Mutating a minibinder against a bacterial RES domain-containing protein

Target sequence: MLVRVWRVVPAGHQAFDGEGTRPFGSRWVPKGLPAIYTSSTLSLAALEFFVHTDPDLLPAHLVAISADVPDDSIVREIALSGLPRTWRKIPAPAELQALGRSWIVAGKTMVLSVPSVVVPVERNYVLNPAHPEFHRIHTGEAQDFSFDPRMWKGKAGGANR

Starting binder, 73 residues: QNRFSFRYDDMSPAQRRRMIRIIVEMIRESEEEEPDEEEDEEEIDAALERILEGLSNEELYSIYFILMYYQYF

The site on the target combined strand residues (R7, V9, Y37), helix residues (E48, F49, H52) and loops, including P23 to W28 and T53 to A60. The binder met it mainly through helix 3, with further contacts from helix 1 and both terminal loops. All structures and binding outcomes here were computed, not measured.

Round 1 combined Y64E and F73W. Binder Y64 had rested against target L57, and F73 against target Y37, E48 and N124. The variant scored far below the current lead, the starting design. No reliable pose emerged, so the cause was uncertain, though a charge beside leucine or an oversized terminal ring could have been responsible.

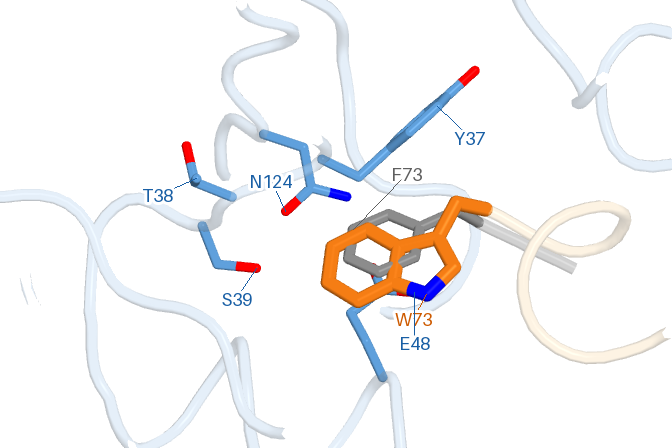
F73W near target Y37, E48 and N124, with the old side chain gray, the new one orange and target residues blue. Throughout, dashed lines are the polar contacts of just the one model drawn; the text goes by what most predictions agree on, which may be fewer bonds.

Round 2 brought R7M, at a binder residue that grazed target A60, and I66L, at one lying against target P23 and F24. The pair scored about level with the current lead. M7 remained marginal, while L66 touched target H13, G20 and F24, apparently an even trade between similarly sized hydrophobic side chains.

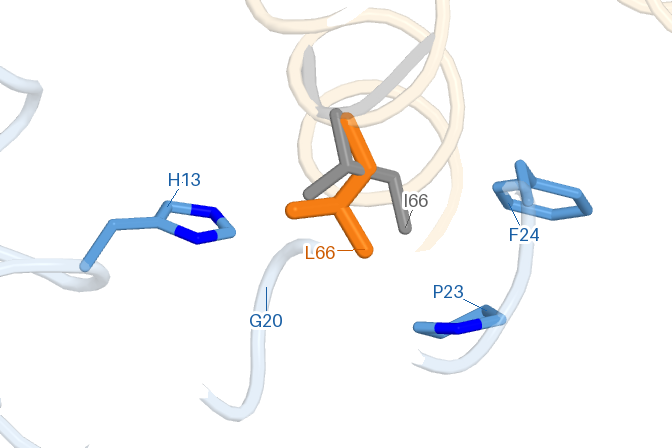
I66L with target H13, G20, P23 and F24.

Round 3 made Y8L, L67F and Y72N, where the old residues had touched target P59, F24, and H52 with I90, respectively. Predicted binding was essentially unchanged. L8 lost P59, F67 kept F24, and N72 kept both partners while adding a backbone hydrogen bond to H52. Position 72 seemed not to need a ring.

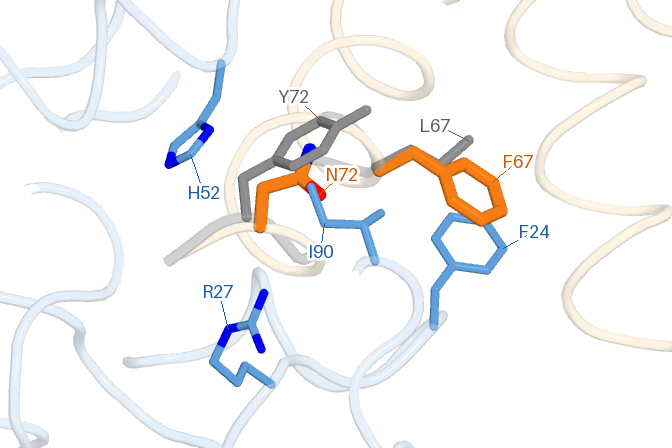
Y72N and L67F with target F24, R27, H52 and I90.

In round 4 the mutations were R7N, I66V and Y69H. Binder R7 had brushed target A60, I66 had met target P23 and F24, and Y69 had covered target V9 and F49. Together they were predicted to diminish binding. N7 had no steady partner, V66 reached only G20, and H69 retained only F49. Smaller side chains probably covered this nonpolar surface less well.

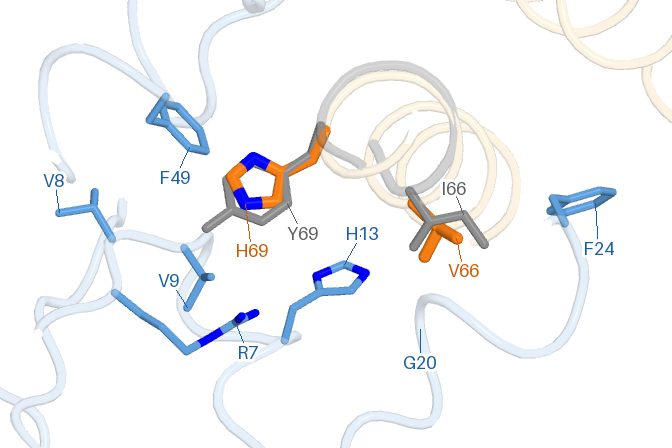
Y69H and I66V with target V9, G20, F24 and F49.

Round 5 tried R3Q, Y64W and F73L. Binder R3 had no steady contact, Y64 lay on target L57, and F73 met target Y37, E48 and N124. This design scored below the current lead. Q3 skimmed target G158 and W64 stayed on L57, while L73 lost N124 but made a backbone hydrogen bond to target W28. Either the bulkier W64 or the branched L73 may have fitted poorly.

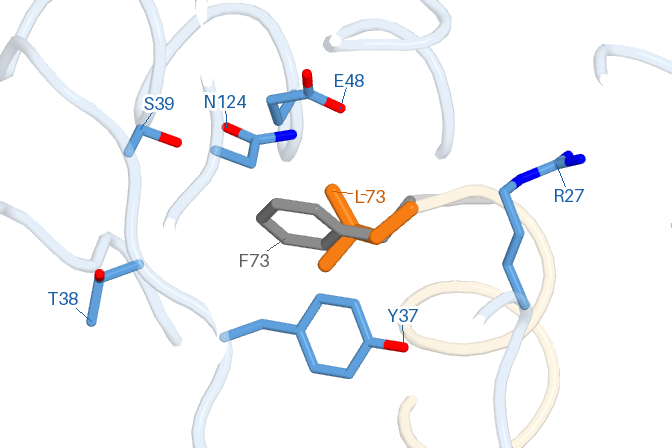
F73L with target Y37, E48 and N124.

Round 6 paired R18K with Y61F. Binder R18 had formed salt bridges with target D54 and D56, and Y61 had packed against target P10 and P59. The variant scored on a par with the current lead. Both new residues kept those partners, although binder Y8 lost P59. The positive charge and aromatic ring, both preserved, were probably the useful features.

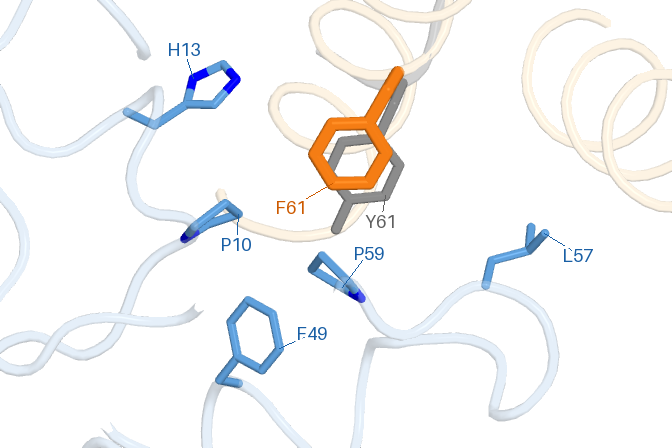
Y61F with target P10, L57 and P59.

Q1F, F65Y and I66F made up round 7. Binder Q1 had no regular partner, F65 sat among target V9, P10, H13 and F49, and I66 lay on target P23 and F24. The set was predicted to diminish binding. F1 found no partner, and F66 added target H13 and G20, but Y65 lost V9 and F49. Binder Q15 also lost its packing on target L57, and Q71 its hydrogen bond to F24. Enlarging two neighbors may have crowded the helix.

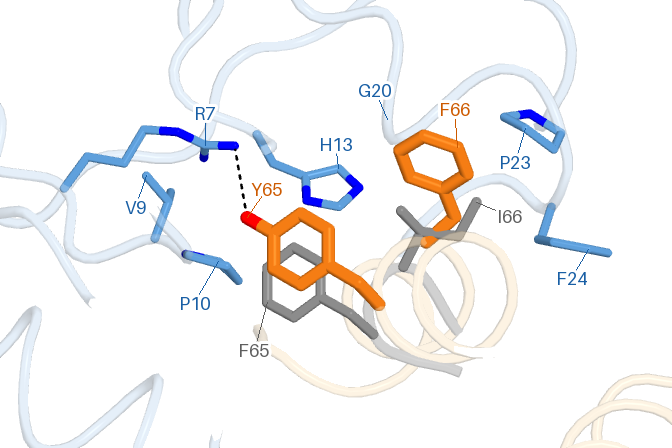
F65Y and I66F with target V9, P10, H13 and F24.

Round 8 introduced M19L, I66Q and Q71F. Binder M19 had touched target L57, I66 had touched target P23 and F24, and Q71 had hydrogen-bonded to the backbone of target F24 and G25. Binding was predicted to stay about the same. The pose shifted: L19 kept L57, Q66 added target G20, and F71 traded its hydrogen bonds for packing on target I90 and P91. Other contacts rearranged too, with gains apparently offsetting losses.

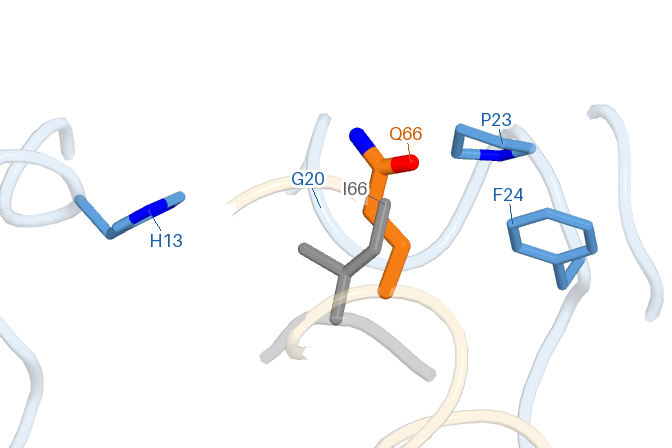
I66Q with target H13, G20, P23 and F24.

Round 9 combined R3A, at a position without steady contact, with F65Y, at the ring lodged among target V9, P10, H13 and F49. The result scored below the current lead. A3 remained unengaged, Y65 lost V9, and binder Y8 lost target P59. This pointed to position 65, where an added hydroxyl probably suited the largely nonpolar pocket poorly.

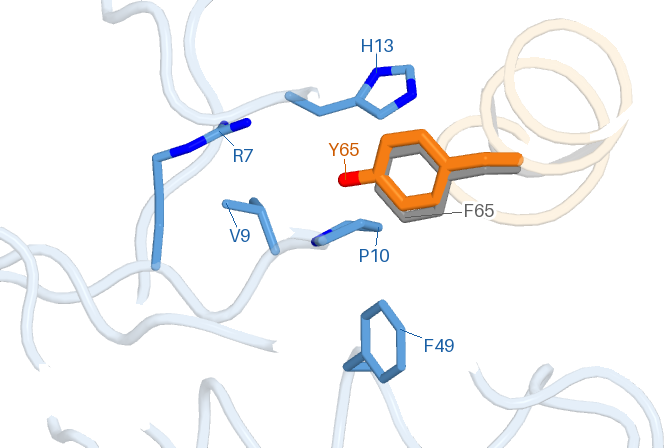
F65Y with target V9, P10, H13 and F49.

Round 10 tested R18K, F65S and I66F. Binder R18 had paired with target D54 and D56, F65 had filled the pocket by target V9 and F49, and I66 had met target P23 and F24. These mutations were predicted to diminish binding. In a shifted pose, K18 kept the salt bridges, but S65 touched only target H13, with a hydrogen bond, and F66 only target G20. Binder Y8 and Y61 both lost target P59. Since R18K had been tolerated earlier, the emptied pocket or the bulky F66 was the likelier cause.

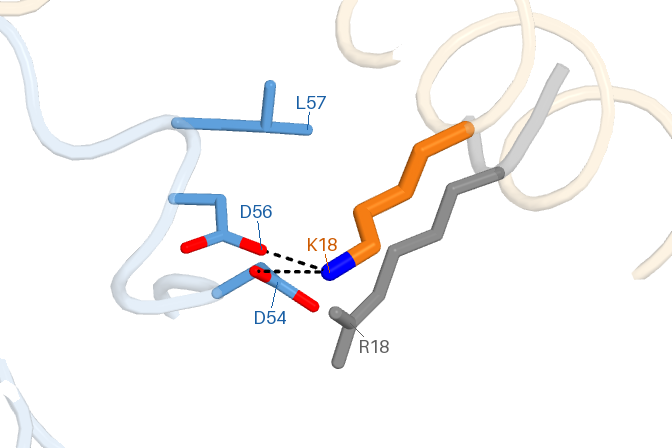
R18K with target D54, D56 and L57.

Round 11 changed the binder's N-terminal loop with F4L and Y8V. F4 had lacked a steady contact, and Y8 had leaned on target P59. The pair scored roughly even with the current lead. L4 reached target W152 while the short V8 only grazed P59, so these contacts were either minor or cancelled out.

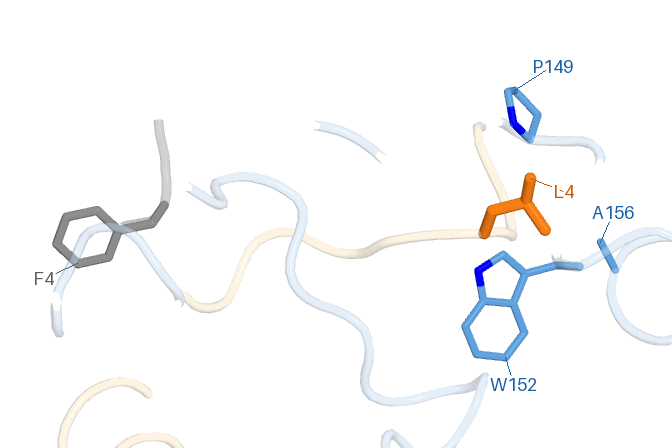
F4L near target P149, W152 and A156, with the old binder laid onto the new pose.

Round 12 paired F4Y, at that unengaged loop position, with Y72G, whose ring had rested on target H52 and I90. The variant scored above the current lead and replaced it. Y4 packed against target W152, G72 made backbone hydrogen bonds to target R27 and H52, and binder Q71 gained one to R27. Glycine's flexibility may have let the helix end settle closer. L4 had reached W152 without an overall gain, which hinted at G72, but neither mutation was tested alone.

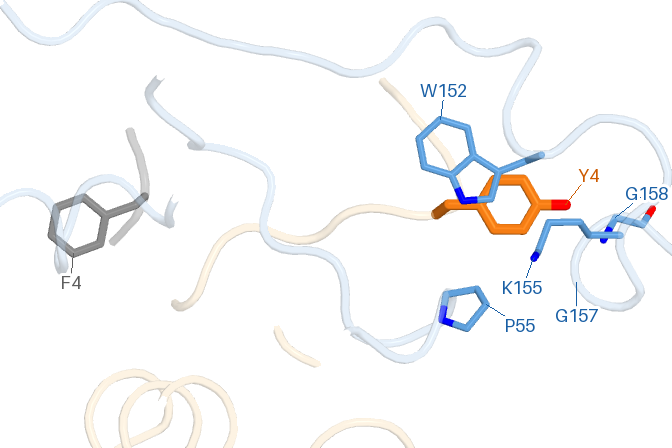
F4Y near target P55, W152 and K155, with the old binder laid onto the new pose.

Round 13 applied S5G and F6N. In the current lead, binder S5 touched target L58 and A60, while F6 packed against target L57, L58 and P59 and formed backbone-to-backbone hydrogen bonds with L58 and A60. The new design scored below it. Neither G5 nor N6 held a steady contact, and binder Y4 and Y8 lost target W152 and P59. Removing the ring and adding flexibility probably released the loop.

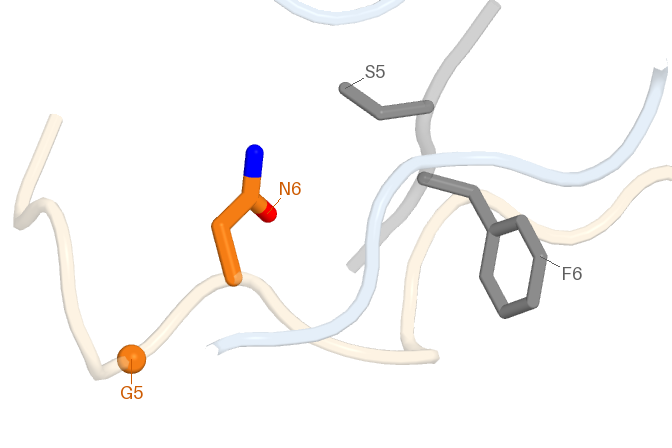
F6N and S5G, with the old binder laid onto the new pose and no target residue close enough to draw.

Round 14 brought S30L, E33H and F73M. Binder S30 and E33 had no steady partners, and F73 lay against target Y37, E48 and N124. The combination was predicted to boost binding and became the current lead. L30 packed on target P91, H33 stayed free, and M73 exchanged N124 for target H52. Binder M26, E29 and Y64 picked up target I90, P91 and T53, respectively, while Y69 lost target V9. A broader helix 1 contact or an adaptable methionine could have explained the gain, but their shares were not separable.

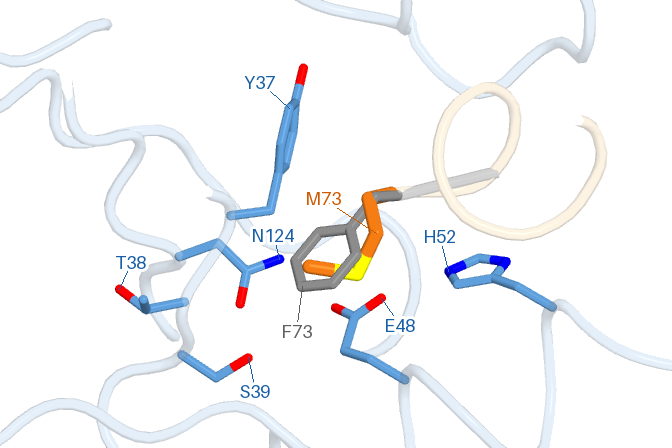
F73M with target Y37, E48, H52 and N124.

In round 15, R7Y replaced the binder arginine that brushed target A60, and S12T altered a residue with no steady contact. The variant scored about the same as the current lead. Y7 packed more fully against A60 and T12 stayed unengaged, suggesting that this edge contributed little.

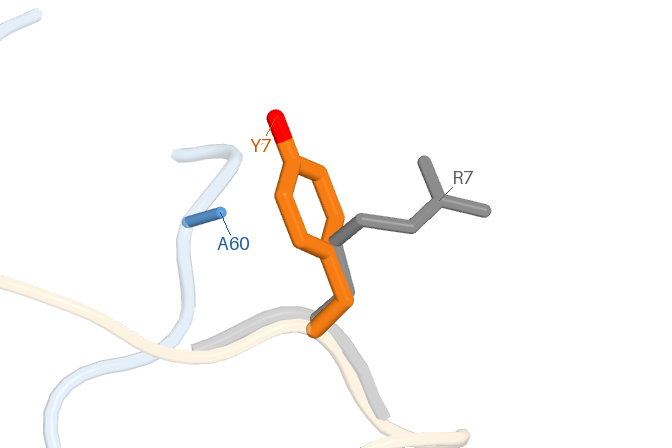
R7Y with target A60.

Round 16 combined R7Y and S12T with R18K. Binder R7 had grazed target A60, S12 had been free, and R18 now had a salt bridge to target D54 alone. Predicted binding hardly moved. Y7 touched target A60 and H61, T12 stayed free, and K18 bridged target D54 and D56 and touched L57. The added contacts brought no clear benefit, and either basic residue seemed adequate.

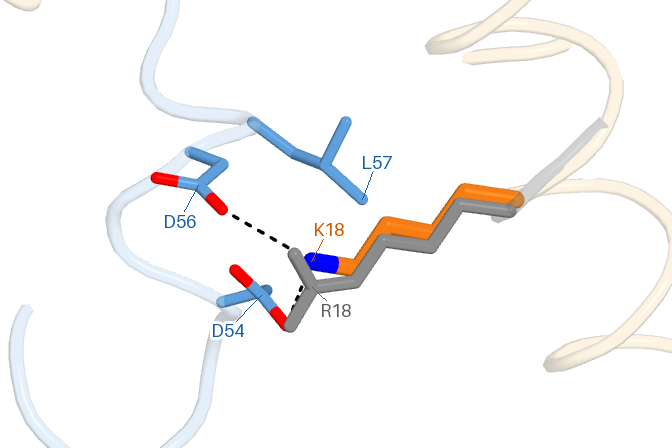
R18K with target D54, D56 and L57.

The best design overall came from round 14 and carried F4Y, S30L, E33H, Y72G and F73M. It scored above the start and had a confidently modelled interface.

Final binder: QNRYSFRYDDMSPAQRRRMIRIIVEMIRELEEHEPDEEEDEEEIDAALERILEGLSNEELYSIYFILMYYQGM

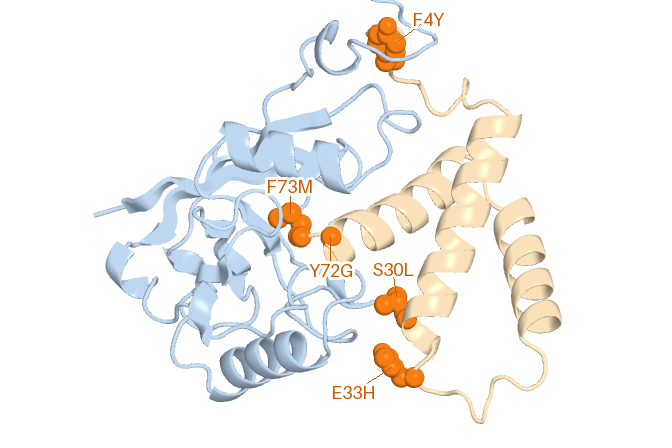
The final complex, with the target pale blue, the binder pale orange and side chains that differ from the start as orange spheres.

For this target, the predictions favored a largely hydrophobic helix 3. Phenylalanine at binder position 65 suited the pocket of target V9, P10, H13 and F49, flanked by aromatic rings at 61 and 69 and a medium-sized side chain at 66 near target F24. Binder Y64 stayed against target L57, and Y70, never mutated, hydrogen-bonded to target R7 and R27. At the C-terminus, the favored design used G72 for backbone bonds to target R27 and H52, and M73 against target Y37, E48 and H52.

Beyond that helix, the predictions favored keeping binder S5 and F6 along target L58 to A60. The best design also held a positive charge at 18 beside target D54, Y4 on target W152 and L30 on target P91. They argued against tyrosine or serine at 65 and, with less certainty about the individual culprit, against the combinations S5G with F6N, I66V with Y69H, Y64W with F73L and especially Y64E with F73W.